# Fitting an antibody to Methanoplanus glutaredoxin

This site on Methanoplanus glutaredoxin posed a problem of mixed chemistry. Acidic and amide side chains lay among leucines and exposed backbone, so a binder had to cover greasy surface while satisfying the polar groups nearby. All structures and outcomes here were computed, with no experimental check.

Target: MGENLNIVVYTLEICPNCEILKTFIKANGFEYSELDLSDPVNMTELRLNNVFVREAPVLQVGDTFLTSSEIFKEGSVNADTVLPLIKGD

Starting antibody Fv: VH: EVQLLESGGGVVQPGGSLRLSCAASGFRIRRRIMNWVRQAPGRGLEWVSAIRYAGASTYYADSVKGRFTISRDNSKNTLYLQMNSLRAEDTAVYYCAKFRRYFLHTPKDPWEPYWGQGTLVTVSS VL: DIVMTQSPLSLPVTPGEPASISCRSSQSSSDEPAPMYLDWYLQKPGQSPQLLIYLTSKRASGVPDRFSGSGSGTDFTLKISRVEAEDVGVYYCMQQYQQTVTFGQGTRLEIK

A model of the two together, with the target as the first chain:
């Protein structure tokens, strides 16, 4: 049973923080898929998972969802929060 | 198997403080939204507080804002509720719970809700 | 916060008869839109609450098909087609589809 967690980044068309997060994930050796945050189907899925803000990015790792305020600290990715999740810890 | 075990309840005077603990097993609390729900004797259920995934965002019912603090210790897989400035109306059984989460388009998973057995807090002089 | 209002609060029922419980969510505000979905819980005497219905109409695992849920807009209903003695307890509607979680006041179902 691998730690093959599904990593999804929900983005908007113009999103500097989305690029920072995507770069961080790739730099740490992980793949991700990308979904449009403004798509009503994706917004519905996010609301069902307790994400009510429309600020990109949103990070999904398996069944766990982080908002931008949870992902970033002082303008950069909060590695202490994000790394254990994407590693499957 | 999933288990949630509350502790720390007791009798306390108005204005006093208590800290409740909820030891979790069978899952990692940092991967779930964790909740406290209370039930006064003979009364209905009242949601008290939640703490989100690893991001540590917290939410409170208006009745407890400023007085209660939810927290977690991921290394001990334990949820806490610090209750300060306690009032008679805070008398209740306090439950630790994780609720069912849903995906409209994802496969089914072990998202069953779990509630602890509760711990009684009595605020009386 | 969203307010969930249940009706009735007390529901005496003869075994074998149907029962219906309604739950209404408060209107959307600028900061808290009305919940799209609703869950139902049953708390039997001396027990922790157990989930009956989620996403308005889906039965939880092990829940008999005599329980059904429906709703649209702000109005939601739990129906029991034929009440049995084991159905005694307090029924709560609950929303968890907003930042906070809210329960209705509860409906006490009793056998007459």
């Amino acid at each position: 049973m691998g730690e093959n967690l599904n990593i999804v980044v929900y983005t908007l068309e113009i999103c500097p923080n989305c690029e920072i997060l995507k770069t961080f994930i790739k730099a740490n050796g992980f793949e991700y898929s990308e979904l449009d945050l403004s798509d009503p189907v994706n917004m519905t899925e996010l609301r069902l998972n307790n994400v009510f803000v429309r600020e990109a990015p949103v990070l999904q790792v398996g069944d766990t969802f982080l908002t931008s305020s949870e992902i970033f600290k002082e303008g950069s990715v909060n590695a202490d929060t994000v790394l254990p999740l994407i590693k499957g810890d | 198997e999933v288990q949630l075990l509350e502790s720390g309840g007791g009798v306390v005077q108005p204005g006093g403080s208590l800290r409740l603990s909820c030891a979790a097993s069978g899952f990692r609390i940092r991967r779930r939204i964790m909740n406290w729900v209370r039930q006064a004797p003979g009364r209905g259920l009242e949601w008290v507080s939640a703490i989100r995934y690893a991001g540590a965002s917290t939410y409170y019912a208006d009745s407890v804002k400023g007085r209660f603090t939810i927290s977690r210790d991921n290394s001990k897989n334990t949820l806490y509720l610090q209750m300060n400035s306690l009032r008679a109306e805070d008398t209740a059984v306090y439950y630790c719970a994780k609720f069912r989460r849903y995906f409209l388009h994802t496969p089914k998973d072990p998202w069953e809700p779990y509630w602890g057995q509760g711990t009684l807090v009595t605020v009386s002089s | 916060d969203i307010v969930m209002t249940q009706s009735p609060l007390s529901l005496p029922v003869t075994p074998g008869e149907p029962a219906s419980i309604s739950c209404r969510s408060s209107q959307s505000s600028s900061d808290e839109p009305a919940p799209m979905y609703l869950d139902w819980y049953l708390q039997k005497p001396g027990q922790s609450p157990q989930l009956l219905i989620y996403l308005t109409s889906k039965r939880a695992s092990g829940v008999p098909d005599r329980f059904s849920g429906s709703g649209s807009g702000t109005d939601f209903t739990l129906k029991i087609s034929r009440v049995e003695a084991e159905d005694v307890g307090v029924y709560y509607c609950m929303q968890q589809y907003q930042q906070t979680v809210t329960f209705g006041q509860g409906t006490r179902l009793e056998i007459k």

Numbering runs sequentially along each chain, following no antibody scheme. Binder residues are marked VH or VL, and unmarked residues are the target's.

## The heavy-chain loops and light-chain rim

Trial 1 combined VH R52N, VH S57N, VH F103L and VL P33N. VH R52 had hydrogen-bonded to the N50 and F65 backbones and, like VH S57, engaged E70. VH F103 had rested on E45, D63 and F65, and VL P33 on R47. The effect on binding was a probable impairment. No reliable pose emerged, perhaps partly because asparagine lacks arginine's reach and charge.

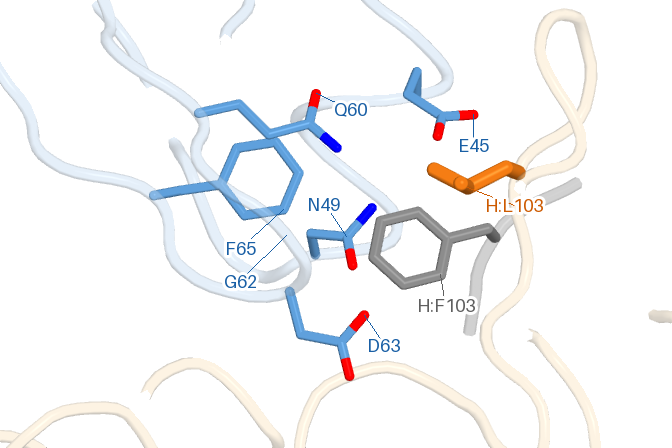
VH F103L near E45, D63 and F65, with the old side chain gray, the new one orange and target residues blue. In every panel, a dashed line is a polar contact in that particular model; the discussion ignores those that don't recur across predictions.

Trial 2 made VH R31M, VH R101Q and VL Q99F, whose original residues had touched the D89 backbone, N49 and F52, respectively. Introducing them was predicted to lower binding. The binder's placement became uncertain; losing two positive charges may have suited this acidic target poorly.

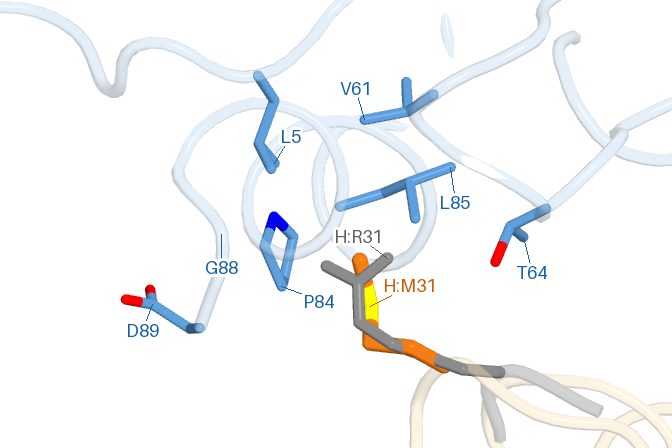
VH R31M near V61, G88 and D89.

Trial 3 paired VH I33E with VH Y102M. The isoleucine had lain against N50, and the tyrosine's backbone had hydrogen-bonded to N49. The resulting binder was expected to grip less firmly than the running best. Its pose was unresolved, though burying a new carboxylate could have been costly.

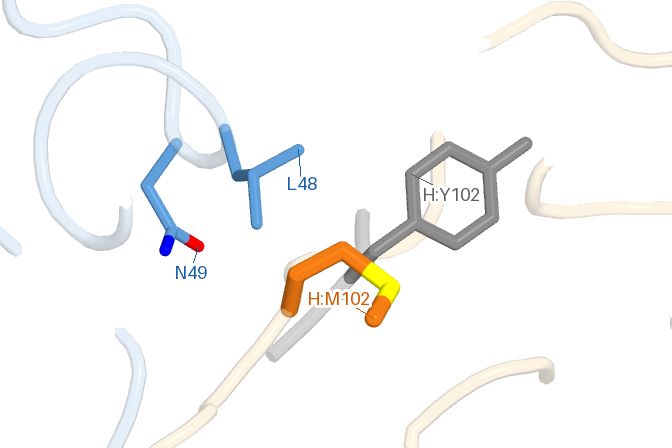
VH Y102M near L48 and N49.

Trial 4 introduced VL P33L and VL A34L. The proline had leaned on R47, while the alanine had no lasting contact. The pair was a probable improvement and entered the running best. VL L33 only grazed T44 and VL L34 found no steady partner, so their contacts did not explain the gain.

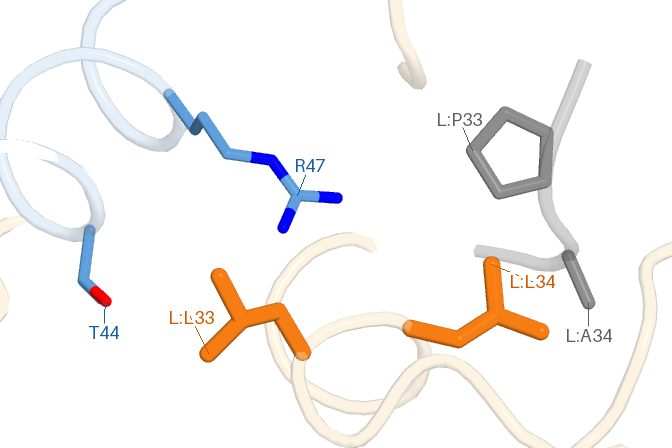
VL P33L and VL A34L, superposed near T44 and R47.

## CDR-H1, CDR-H2 and the surface from T64 to D89

Trial 5 made VH Y53A and VH S57G. The tyrosine had covered T64 and L66, and the serine had hydrogen-bonded to E70. Introducing them was predicted to lower binding sharply. No dependable pose remained, plausibly because both an aromatic surface and a polar contact had been removed.

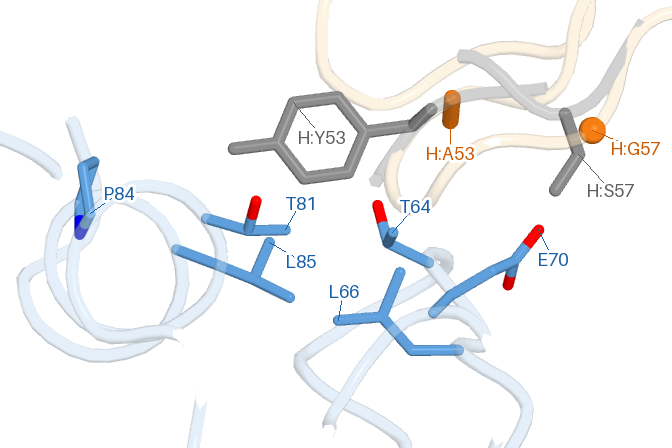
VH Y53A and VH S57G, overlaid on the earlier pose near T64, L66 and E70.

Trial 6 combined VH R52Y with VL Y97E. The arginine had bonded to the N50 and F65 backbones and formed a salt bridge with E70; VL Y97 had brushed R47 and F52. This binder's modelled grip was weaker than the running best's. VH Y52 kept the N50 bond but lost F65 and E70. VL E97 paired with R47, and hydrogen bonds appeared from VH R30 to D89 and VL D31 to T44, apparently without making up the loss.

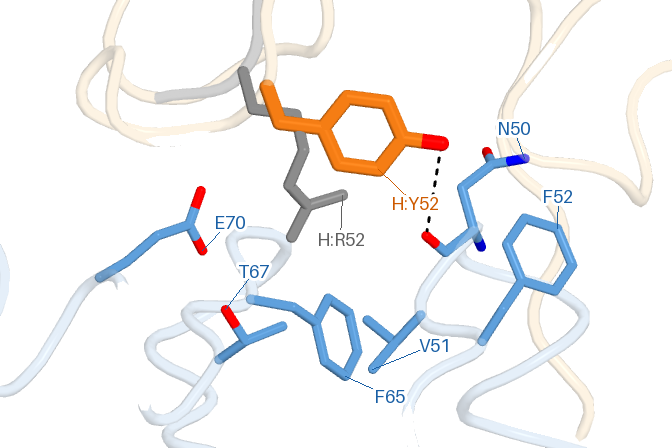
VH R52Y near N50, F65 and E70.

Trial 7 made VH R31P, VH I33T, VH R52W and VL Y97F. VH R31 had touched T64, G88 and D89, VH I33 had met N50, and the other two had the contacts just described. The result was a probable severe impairment, with no trustworthy pose. Proline cannot donate hydrogen bonds and tryptophan cannot form a salt bridge; either might have mattered.

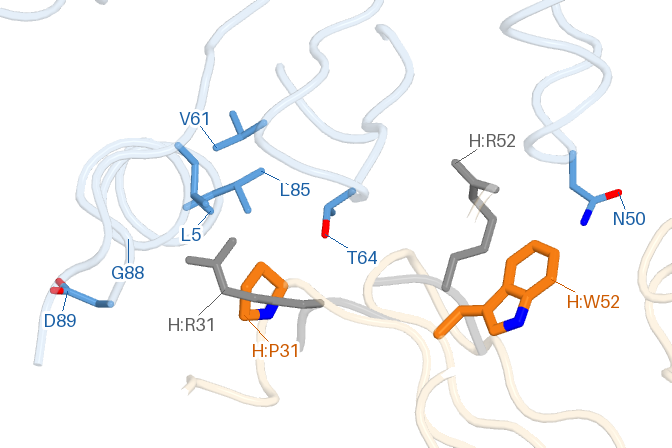
VH R31P and VH R52W near N50, T64 and D89.

Trial 8 replaced the same arginines, which had reached D89 and E70, through VH R31M and VH R52T. Introducing these was expected to lower binding. The pose was again uncertain, possibly because neither replacement offered a long hydrogen-bond donor.

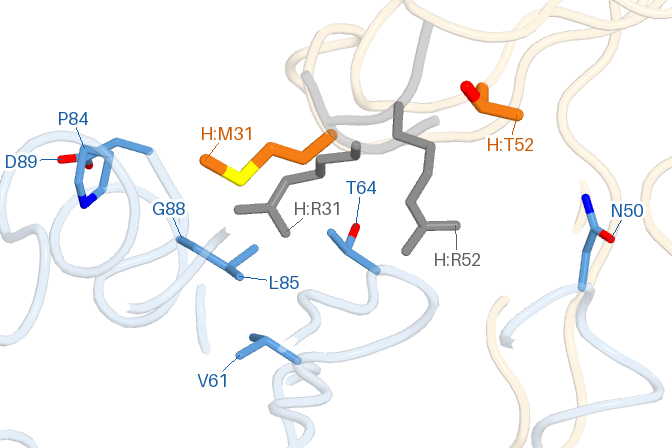
VH R31M and VH R52T near N50, G88 and D89.

Trial 9 joined VH R31V to VH Y53S, changing the side chains that had met G88 and D89, and T64 and L66. It yielded a binder predicted to grip far less firmly than the running best. No placement was convincing, and the shorter side chains may have left this surface uncovered.

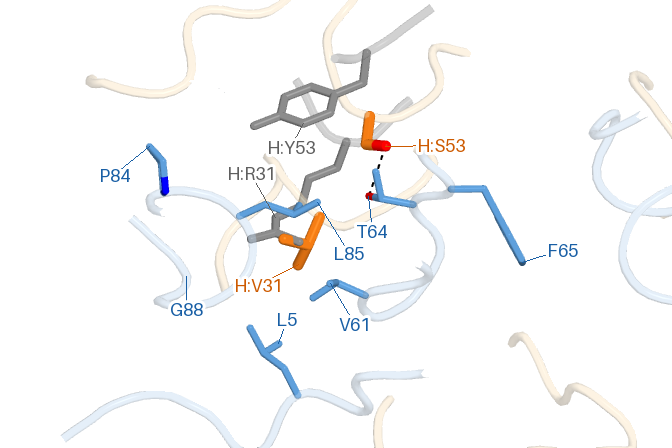
VH R31V and VH Y53S near T64, L85 and G88.

## CDR-H3 and the helix around E45

Trial 10 made VH L104W, VH W111R, VL D31Q and VL Q96S. VH L104 had nestled against T44, E45 and L48, and VH W111 had hydrogen-bonded to D63. VL D31 had paired with R47, while VL Q96 had skimmed N50. The set was a probable major impairment and left the pose undefined. Crowding at the helix or the lost salt bridge could have contributed.

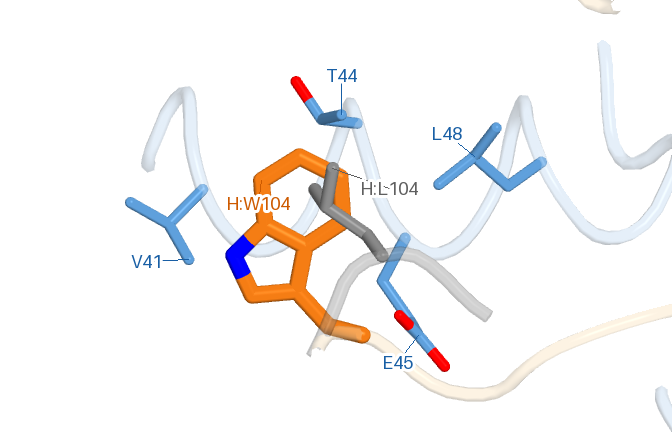
VH L104W near T44, E45 and L48.

Trial 11 combined VH S57R, VH R101K and VH L104F. The serine had bonded to E70, the arginine to N49 and D63, and the leucine had sat on the helix. Introducing them was predicted to lower binding greatly. With no credible pose the cause stayed unclear, though an aromatic ring at VH 104 may again have been too bulky.

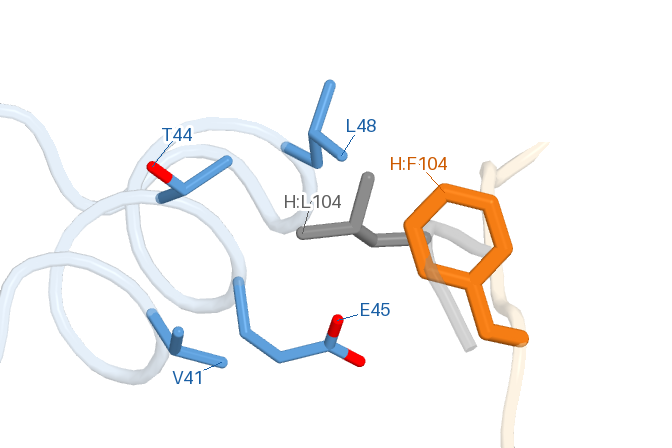
VH L104F, overlaid on the earlier pose near T44, E45 and L48.

## The C-terminal helix and neighboring strands

Trial 12 made VH R30I, VH A54P, VH T106L and VH P110S. VH R30 had only brushed P84 and D89, and VH A54 had skimmed L66 and T81; the others had no steady contacts. This binder was predicted to grip far more firmly than the running best, and replaced it.

The pose shifted. VH I30 packed against P84 and G88 and bonded through its backbone to T64, while VH P54 met L66 and E70. VH L106 and VH S110 still lacked steady partners. VH R28 gained G88 and VH R31 paired with E3, whereas VH I33 left N50 and VH R52 lost its bonds to the target backbone. Closer nonpolar packing may have driven the gain, but no mutation was tested alone.

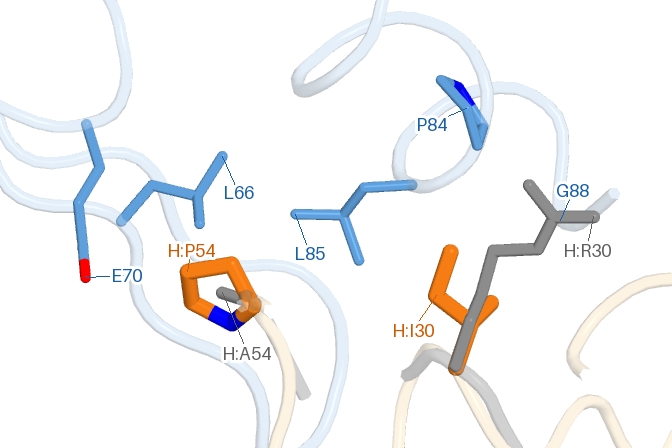
VH R30I and VH A54P, superposed near L66, E70, P84 and G88.

Trial 13 paired VH Y53T with VH H105N. The tyrosine had spanned T64, L66 and T81, bonding to the T81 backbone, and the histidine had bonded to E45. The pair was a probable severe impairment. VH T53 retained only T64, VH N105 moved to L35 and N42, and VL L33 gained T44. As with alanine and serine, a small residue at VH 53 probably covered too little.

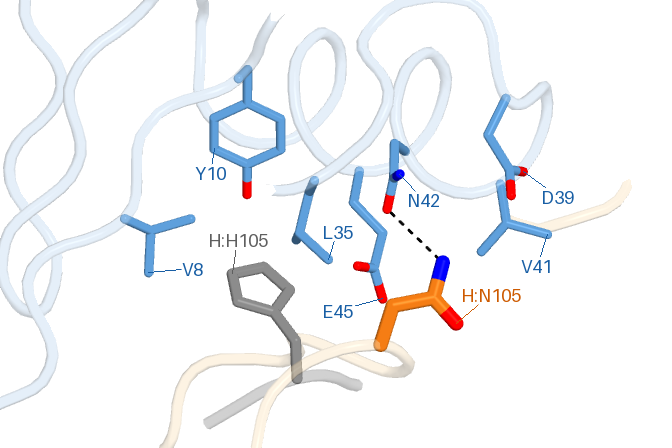
VH H105N near L35, N42 and E45.

Trial 14 made VH G26M and VH P54L. The glycine had grazed E3, and the proline had rested on L66 and E70. Introducing them was expected to lower binding steeply. No clear pose survived; since glycine and proline both shape loops, altered backbone geometry was a plausible cause.

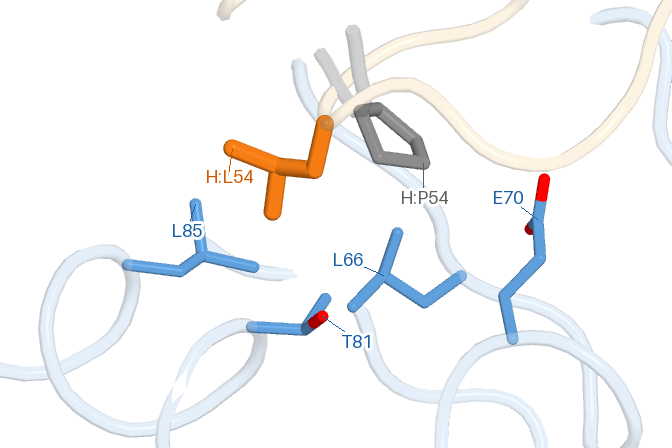
VH P54L near L66, E70 and T81.

Trial 15 combined VH R31Q, VH R32Y and VH F103L. Both arginines had paired with E3 and touched D63, with VH R31 also contacting L5, V61, L85, I86 and G88. The phenylalanine had covered E45, N49 and F65. The resulting binder had a firmer predicted grip than the running best, and succeeded it.

VH Q31 hydrogen-bonded to N6 and the L85 backbone, and its own backbone paired with those of D63 and T64. VH Y32 lay on G62 and D63, and VH L103 on D63. VH I30, VH Y53 and VH Y102 gained D89, L85 and L48, respectively. Unlike methionine, proline or valine, glutamine kept a side-chain donor at VH 31, which may have mattered more than charge.

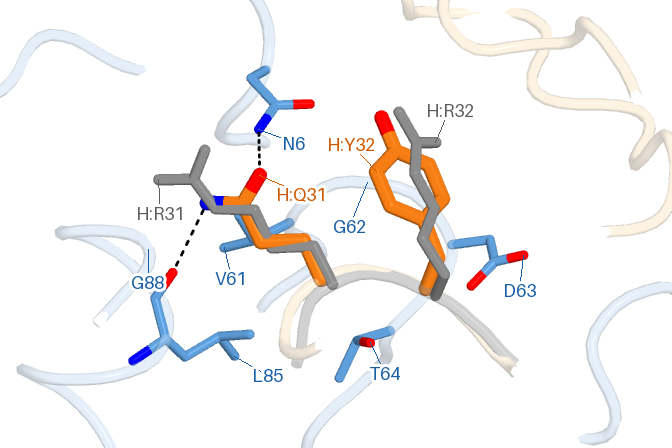
VH R31Q and VH R32Y near N6, D63, T64 and L85.

## The whole interface

The best design carried the mutations of trials 4, 12 and 15, and was predicted to bind far better than the start.

Final design: VH: EVQLLESGGGVVQPGGSLRLSCAASGFRIIQYIMNWVRQAPGRGLEWVSAIRYPGASTYYADSVKGRFTISRDNSKNTLYLQMNSLRAEDTAVYYCAKFRRYLLHLPKDSWEPYWGQGTLVTVSS VL: DIVMTQSPLSLPVTPGEPASISCRSSQSSSDELLPMYLDWYLQKPGQSPQLLIYLTSKRASGVPDRFSGSGSGTDFTLKISRVEAEDVGVYYCMQQYQQTVTFGQGTRLEIK

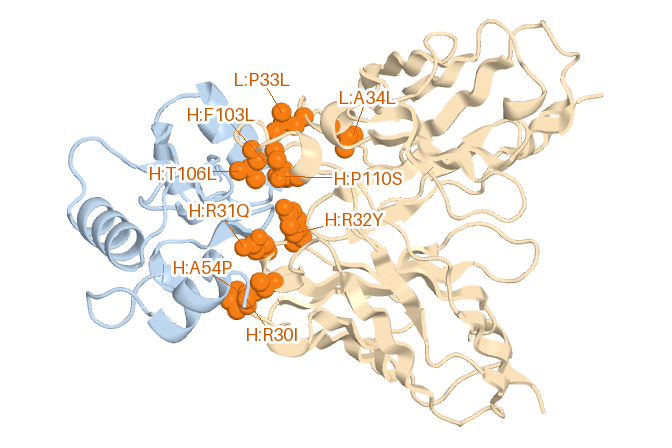
The final complex, with the target pale blue, the binder pale orange and changed side chains as orange spheres.

Because mutations always came in groups, preferences at single positions remained inferences. The predictions favored CDR-H1 backbone bonds to D63 and T64, with nonpolar VH I30 against P84 and L85, hydrogen-bonding VH Q31 near N6, and aromatic VH Y32 over G62. In CDR-H2, they favored VH R52 to pair with E70, a broad ring at VH 53 and compact VH P54 on L66. Along the helix, the favored design used VH R101 to bond with N49, VH L104 and VH H105 at E45, and VH Y102, VL L33 and VL Y37 around L48.

The predictions argued against shrinking VH Y53, replacing VH R52, or placing a nonpolar residue at VH 31 or an aromatic one at VH 104.